Editing a minibinder against GTP cyclohydrolase-2

The target was GTP cyclohydrolase-2, a bacterial enzyme of riboflavin biosynthesis. The site was a largely nonpolar surface formed by several strands and a helix, bordered by polar side chains and loops. A 76-residue minibinder faced it with its first and fourth helices.

Target sequence: MSTRNITMLQGERVKLPTKYGHFELIPFQEKESGLEHMALVKGTFTKNDTVLTRIHSACATGDLFGSLRCDCGDQLMEAMKMIEKNGSGVVVYLQQEGRGIGLMNKMKAYKLQELGMDTVEANLELGFAADERDYQIGTDILNALNIQKVNLLTNNPDKIIGLEENGIQVVERVSIIIPSNKFNKFYLDTKETHMGHQLSE

Starting binder sequence: NSARLSPSLRFLLRLLAIAYGLSGDLIEEVQRERRRKGFDNGFKSKEQLAEVMRAVFRRHGVELSDELIKLMWRFS

The predicted pose of the binder on its target:
């Protein structure tokens, strides 16, 4: 059993009727950095519930997209549809910076890099994991929502390890299915226009 | 002069665009409306933010609740 320092301020739940159903939006603020994140929630949970969960990082790489029609939106939309069909679930929407260490620590890491460290070395010197995006802040939000067991909506199995190292039991990984005809056209156009590369695939 | 929206407000607007099924660049629409109303140095009050956001979202058929306006202000 792990003990955690709660580092988040939970805000008011705001009703959010959407194209895909009725959800509630809850802001969360990191106490030290002031950075805000959001949870999009359907239902209420106890610690014994297994919750259909999407952890979505909307970090600074979004500056590579000039349109709200990018493929990150399709993944979020599909997660919302799947949660609505399921009848309950949560999307944790994270404003990630500097691989999850926040702006202040990003500046400290940049200073170490001026001294010759790479990004990974700088994060480790400051006492952070090499990439803390999606893990600690996401799990703190899940804990604040009384969620300890999840069915994780992700196509990336590496996220299971990150969550479990932070005390969230991943019961099942659930793939995100994107509708092929409409998505293929938009997704291919977006990848060709915005990414400019095929390197990771 | 065009002040940038805060990162938190931009992320909220991106979420809302998806949630409401809006096409186009909602952030750019907000920036154009802000400039059209003469708020070149950003929003100086919740009322200025509300004026811009409601005008933009109403063009998309969306009426923003007071609670969403408060959240947008907190994130601004």
């Amino acid at each position: 059993m792990s003990t955690r320092n709660i580092t988040m301020l939970q805000g008011e739940r705001v009703k959010l009727p959407t194209k895909y159903g009725h959800f509630e939006l809850i802001p969360f603020q990191e106490k030290e950095s002031g950075l805000e994140h959001m949870a999009l929630v359907k239902g209420t949970f106890t610690k014994n519930d297994t919750v259909l969960t999407r952890i979505h990082s909307a970090c600074a790489t979004g500056d590579l997209f000039g349109s709200l029609r990018c493929d990150c939106g399709d993944q979020l939309m599909e997660a919302m549809k799947m949660i609505e069909k399921n009848g309950s679930g949560v999307v944790v929407y994270l404003q990630q910076e500097g691989r999850g260490i926040g702006l202040m620590n990003k500046m400290k890491a940049y200073k170490l890099q001026e001294l010759g460290m790479d990004t990974v070395e700088a994060n480790l010197e400051l006492g952070f994991a090499a990439d803390e995006r999606d893990y600690q802040i996401g799990t703190d939000i899940l804990n604040a929502l009384n969620i300890q067991k999840v069915n994780l909506l992700t196509n990336n199995p590496d996220k299971i390890i990150g969550l479990e190292e932070n005390g969230i039991q991943v019961v099942e990984r659930v793939s995100i299915i994107i509708p092929s005809n409409k998505f293929n056209k938009f997704y291919l156009d977006t990848k060709e226009t915005h990414m400019g590369h095929q390197l990771s695939e | 002069n065009s002040a940038r929206l805060s990162p938190s407000l931009r992320f909220l607007l991106r979420l809302l665009a998806i949630a409401y099924g809006l096409s186009g660049d909602l952030i750019e629409e907000v920036q154009r409306e802000r400039r059209r109303k003469g708020f070149d140095n950003g929003f100086k009050s919740k009322e200025q933010l509300a004026e811009v956001m409601r005008a933009v979202f109403r063009r998309h058929g969306v009426e923003l609740s007071d609670e969403l306006i408060k959240l947008m202000w907190r994130f601004s």

No affinity was measured for any of these designs, and every structure and outcome is a prediction. Each mutant was made from the best design so far and compared with it.

Mutant 1. The edit was L15Q, in the binder's first helix, where leucine packed against target M38, L76 and Y93. With glutamine introduced, the predicted verdict for binding was impairment. The mutant had no reliable pose, and L15 stayed. A polar amide probably suited this greasy patch poorly, since burying it costs hydrogen bonds to water.

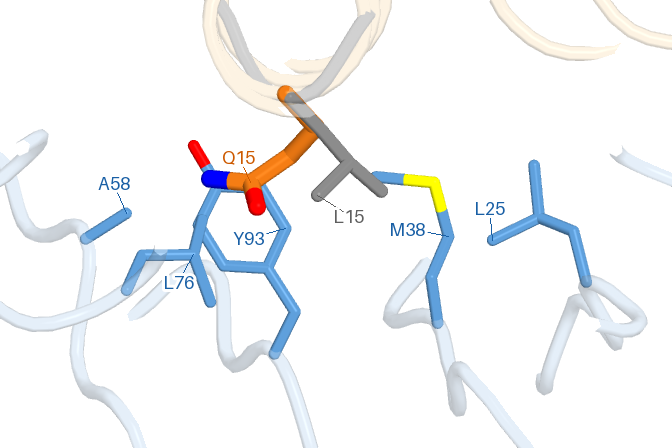
L15Q overlaid on the earlier pose near target M38, L76 and Y93, with the old side chain gray, the new one orange and target residues blue, as in all close-ups. Here and below, any dashes link polar atoms that lie close in one sampled model; the description keeps to bonds found in a majority of the models.

Mutant 2. S8T changed a serine early in the first helix that hydrogen-bonded to target E36 and Q95. Of the two designs, the better predicted binder was the one with serine, which was retained. The mutant could not be placed with confidence. Threonine keeps the hydroxyl but branches next to the backbone, and its extra methyl may have hindered the hydrogen-bonding geometry.

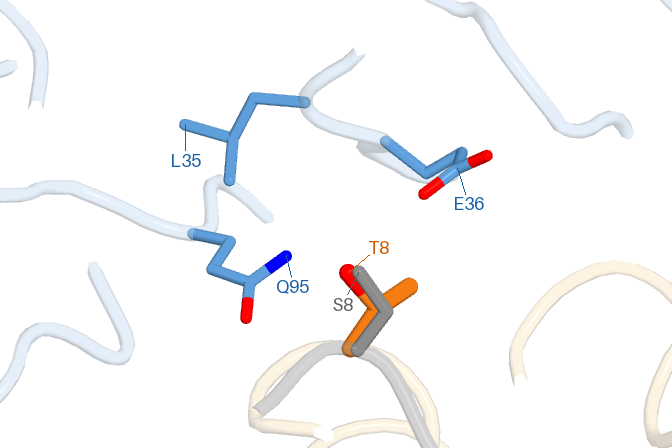
S8T overlaid on the earlier pose, beside target L35, E36 and Q95.

Mutant 3. F11L replaced a first-helix phenylalanine that lay against target A58 and Q95 and made a backbone hydrogen bond with target Y93. This edit greatly strengthened predicted binding and was carried forward. Leucine packed on target M38, Y93 and Q95. Elsewhere, binder P7 gained contact with target E97 and binder R74 formed a salt bridge with target E36, while binder L68 lost touch with target L16. These scattered changes suggested that the smaller side chain let the whole binder settle into a better fit.

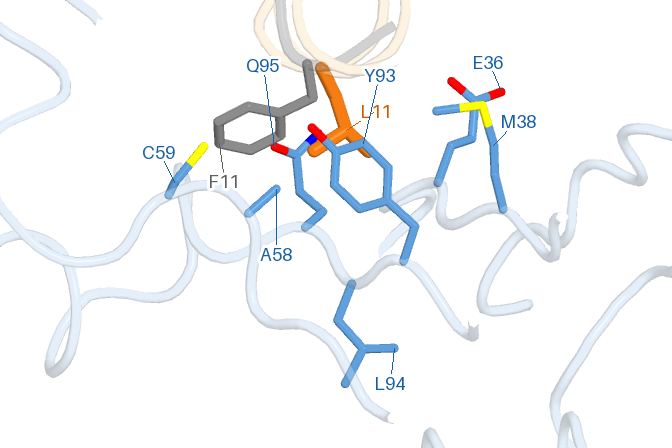
F11L among target M38, A58, Y93 and Q95.

Mutant 4. I18V shortened a first-helix isoleucine that rested on G73, L76 and M77 of the target's helix. Introduced into this binder, it was a predicted improvement, and the mutant became the best design so far. Valine kept L76 and M77 but no longer reached G73. The contacts alone did not explain the gain, though isoleucine may have been a little too long for the space.

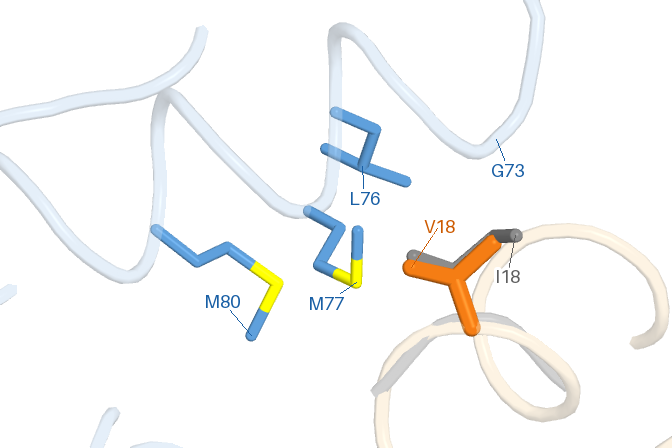
I18V facing target G73, L76, M77 and M80.

Mutant 5. Y20S removed an aromatic ring from the first helix that only grazed target L16, P17 and K19. The computed verdict was severe impairment. No dependable pose emerged, and Y20 was kept. Such light contacts hardly accounted for so large a loss. The ring may have sheltered the edge of the interface or supported the binder's own fold.

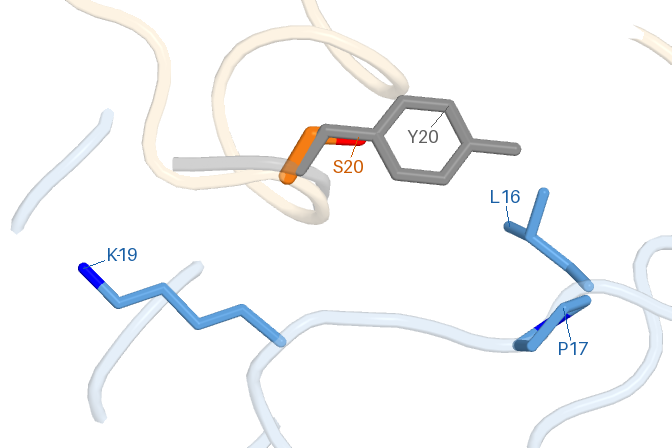
Y20S overlaid on the earlier pose, near target L16, P17 and K19.

Mutant 6. H60N lay in the binder's third helix, where histidine had no lasting contact with the target. Between this mutant and the best design so far, neither was clearly the better predicted binder, so the edit was not adopted. Asparagine also stayed clear of the target, which probably explained the tie. A salt bridge appeared between binder R14 and target D63, without evident benefit.

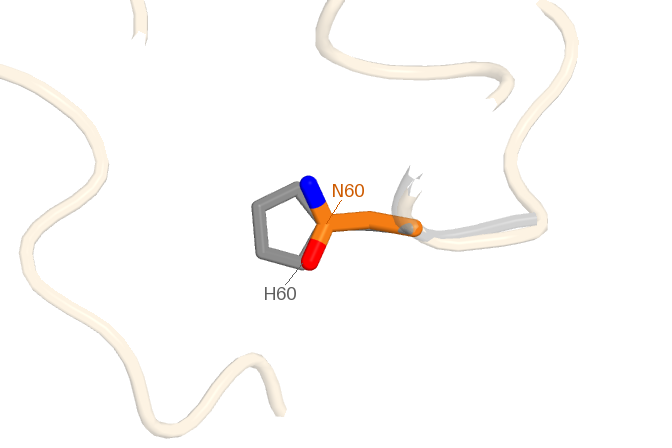
H60N, with no target residue close enough to be drawn.

Mutant 7. S8A and R74E were made together. Binder S8 hydrogen-bonded to and packed on target E36, and R74, in the fourth helix, formed a salt bridge with the same glutamate. The pair greatly weakened predicted binding, left no trustworthy pose and was dropped. Alanine has no hydroxyl to offer, and glutamate at 74 would put like charges side by side. Both edits plausibly undermined the hold on E36, but their shares could not be separated.

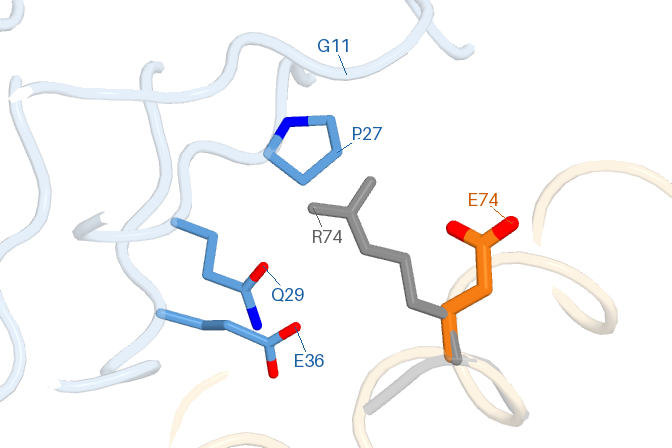
R74E overlaid on the earlier pose, near target P27, Q29 and E36.

Mutant 8. S8G came with R14L, both in the first helix. The serine engaged target E36, while the arginine lay against target A60 and hydrogen-bonded to its backbone. Together the edits were a large setback for predicted binding, and neither was kept. Glycine merely brushed target E36 and Q95, leucine packed on target D63, and binder R10 lost a salt bridge with target E97. Lost polar bonds, the flexibility of glycine or a greasy group beside an aspartate could each have contributed.

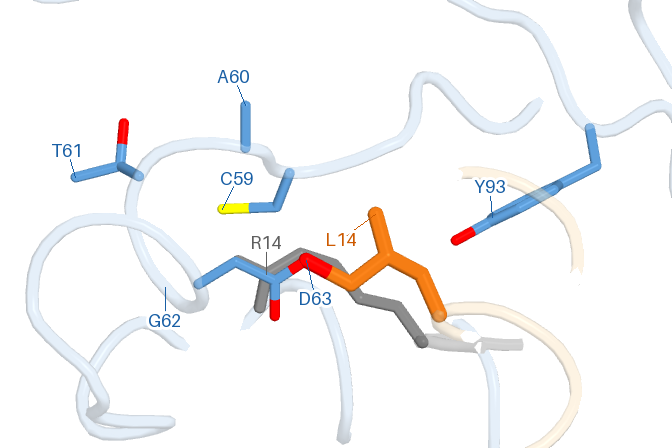
R14L near target A60, D63 and Y93.

Mutant 9. F75K altered a fourth-helix phenylalanine that packed on target P27, E36 and M38. With lysine there, the predicted verdict was heavy impairment. The binder's position became uncertain, and F75 stayed. Although lysine might in principle pair with E36, this spot probably needed a broad nonpolar face to cover the proline and methionine.

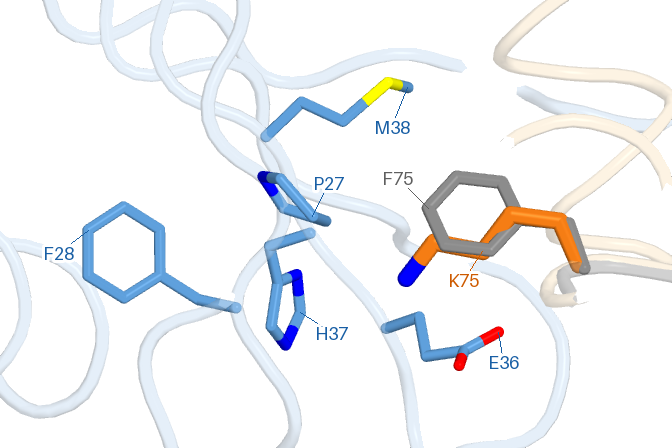
F75K overlaid on the earlier pose, by target P27, E36 and M38.

Mutant 10. L11V was combined with L68M. Binder L11 packed on target M38, Y93 and Q95, and binder L68, in the fourth helix, touched target V14. The best design so far was by a wide margin the better predicted binder, and it was retained. The mutant gave no convincing pose. Valine may have been too short and is less favorable in a helix, while methionine is more flexible than leucine, but neither edit was tested alone.

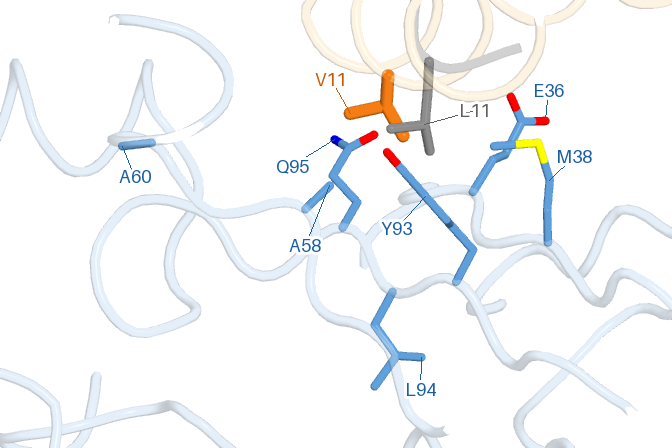
L11V among target M38, A58, Y93 and Q95.

Mutant 11. E67L changed a fourth-helix glutamate that by then made only glancing contact with target V14 and K15. The edit sharply weakened predicted binding and was discarded. No reliable pose was found, and the sparse contacts did not explain the size of the loss. Perhaps an acid suited this rim through its solvation or a loose attraction to K15.

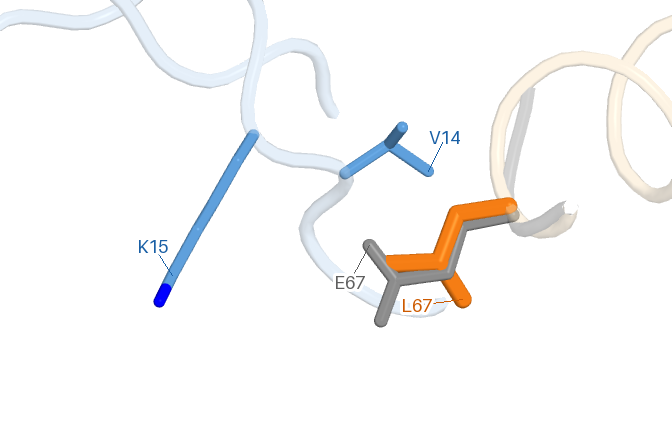
E67L overlaid on the earlier pose, next to target V14 and K15.

Mutant 12. L68F enlarged the binder leucine that rested on target V14. In this binder it was a major predicted setback, so leucine remained. The mutant could not be positioned with any certainty. A rigid ring may have crowded the target's strand or the binder's own helices, despite being nonpolar like the residue it replaced.

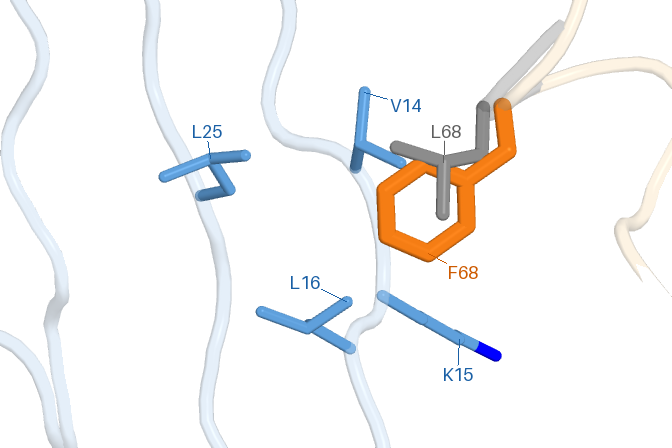
L68F overlaid on the earlier pose, near target V14, L16 and L25.

Mutant 13. V18A trimmed the binder valine that packed on target L76 and M77. The computed verdict for binding was strong impairment, with no settled pose, and V18 was kept. Alongside mutant 4, this pointed to an optimum in size: isoleucine was probably somewhat large, whereas alanine was too short to cover the target's helix.

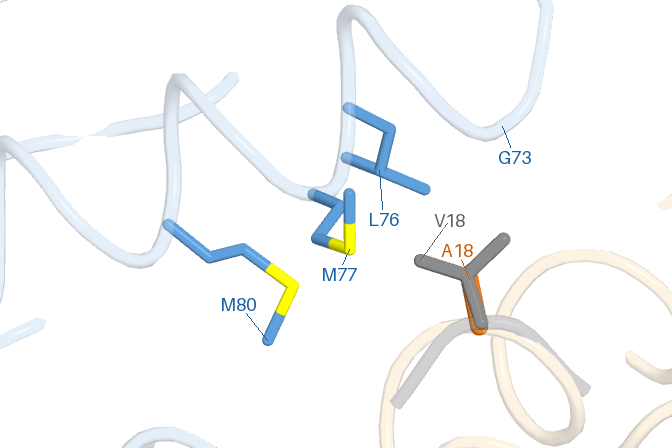
V18A overlaid on the earlier pose, opposite target L76 and M77.

Mutant 14. L71G removed a fourth-helix side chain that lay on target L25 and P27. Of the two designs, the one with leucine was much the better predicted binder and stayed in place. The mutant lacked a credible pose. Glycine probably both emptied a nonpolar contact and loosened the helix carrying binder R74 and F75.

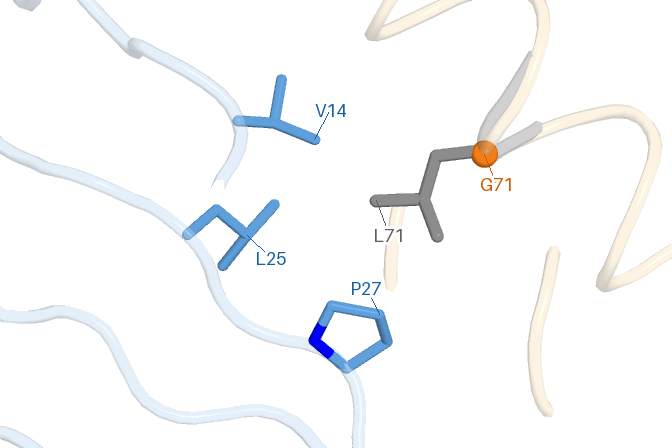
L71G overlaid on the earlier pose, over target V14, L25 and P27.

Mutant 15. S8N was paired with R14A. Binder S8 hydrogen-bonded to target E36, and binder R14 leaned on target A60 and bonded to its backbone. The pair strengthened predicted binding, and both edits were carried forward. Asparagine hydrogen-bonded to the backbone of target G34 and E36 and packed on L35 and E36. Alanine just touched target Y93, and binder L15 gained contact with target L25. The amide may have reached backbone groups that serine could not, or losing the bulky arginine may have eased the fit. Neither edit could be credited alone.

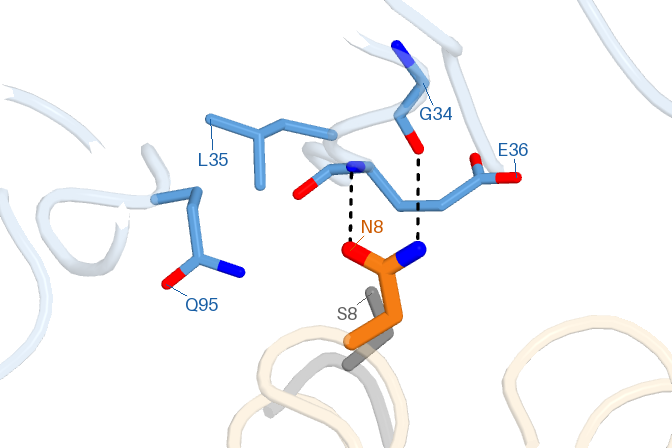
S8N beside target G34, L35, E36 and Q95.

Mutant 16. A14L enlarged the binder alanine that lightly touched target Y93. Introduced here, it was a setback for predicted binding, and alanine was retained. Leucine packed on target A60, but binder R10 lost its salt bridge with target E97 and binder L71 lost contact with target V14. The same salt bridge had vanished in mutant 8, which also carried L14, suggesting that leucine here nudged the binder away from more useful contacts.

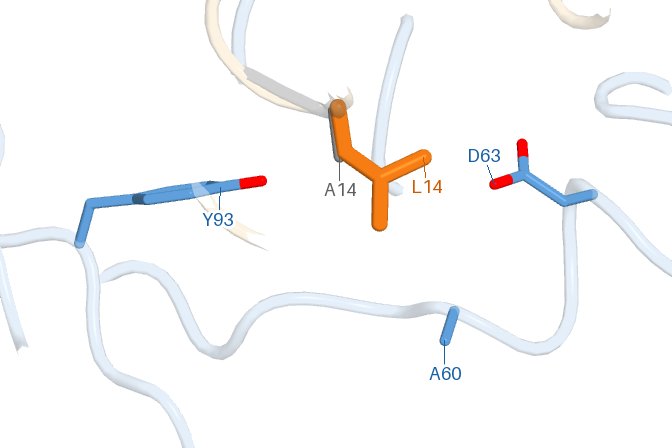
A14L near target A60, D63 and Y93.

The best design overall was mutant 15, which carried S8N, F11L, R14A and I18V. It was predicted to bind far better than the starting design, and its interface was modelled with confidence.

Final binder sequence: NSARLSPNLRLLLALLAVAYGLSGDLIEEVQRERRRKGFDNGFKSKEQLAEVMRAVFRRHGVELSDELIKLMWRFS

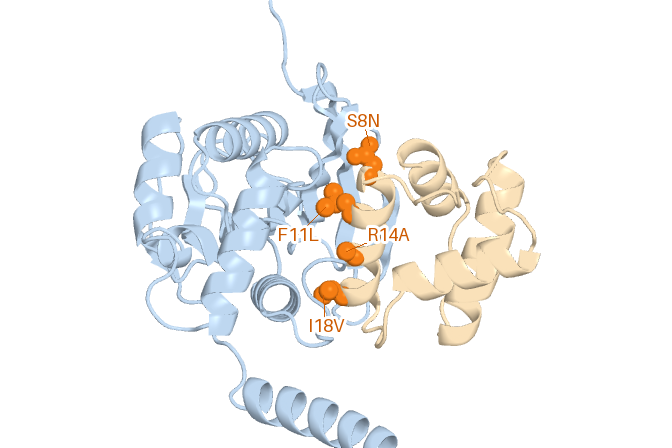
The whole final complex, with the target pale blue, the binder pale orange and the side chains that differ from the start as orange spheres.

For this target, the predictions favored a nonpolar core of closely matched size. In the binder's first helix, that meant leucine at 11 and 15 against target M38 and Y93, and valine at 18 against target L76 and M77. Binder L12, L16 and A19 also lined the interface but were not varied. In the fourth helix, L71 and F75 covered the target surface from V14 and L25 to P27 and M38.

Around that core, the favored design had asparagine at 8 bonding to the target backbone, arginines at 10 and 74 pairing with target E97 and E36, and alanine at 14, although the separate worth of N8, R10 and R74 was not established. The predictions also favored keeping binder Y20, E67 and L68 despite their light contacts. They argued against polar or charged replacements at 15 and 75, stripping the side chains at 18 and 71, extra bulk at 11, 18 and 68, threonine at 8 and leucine at 14.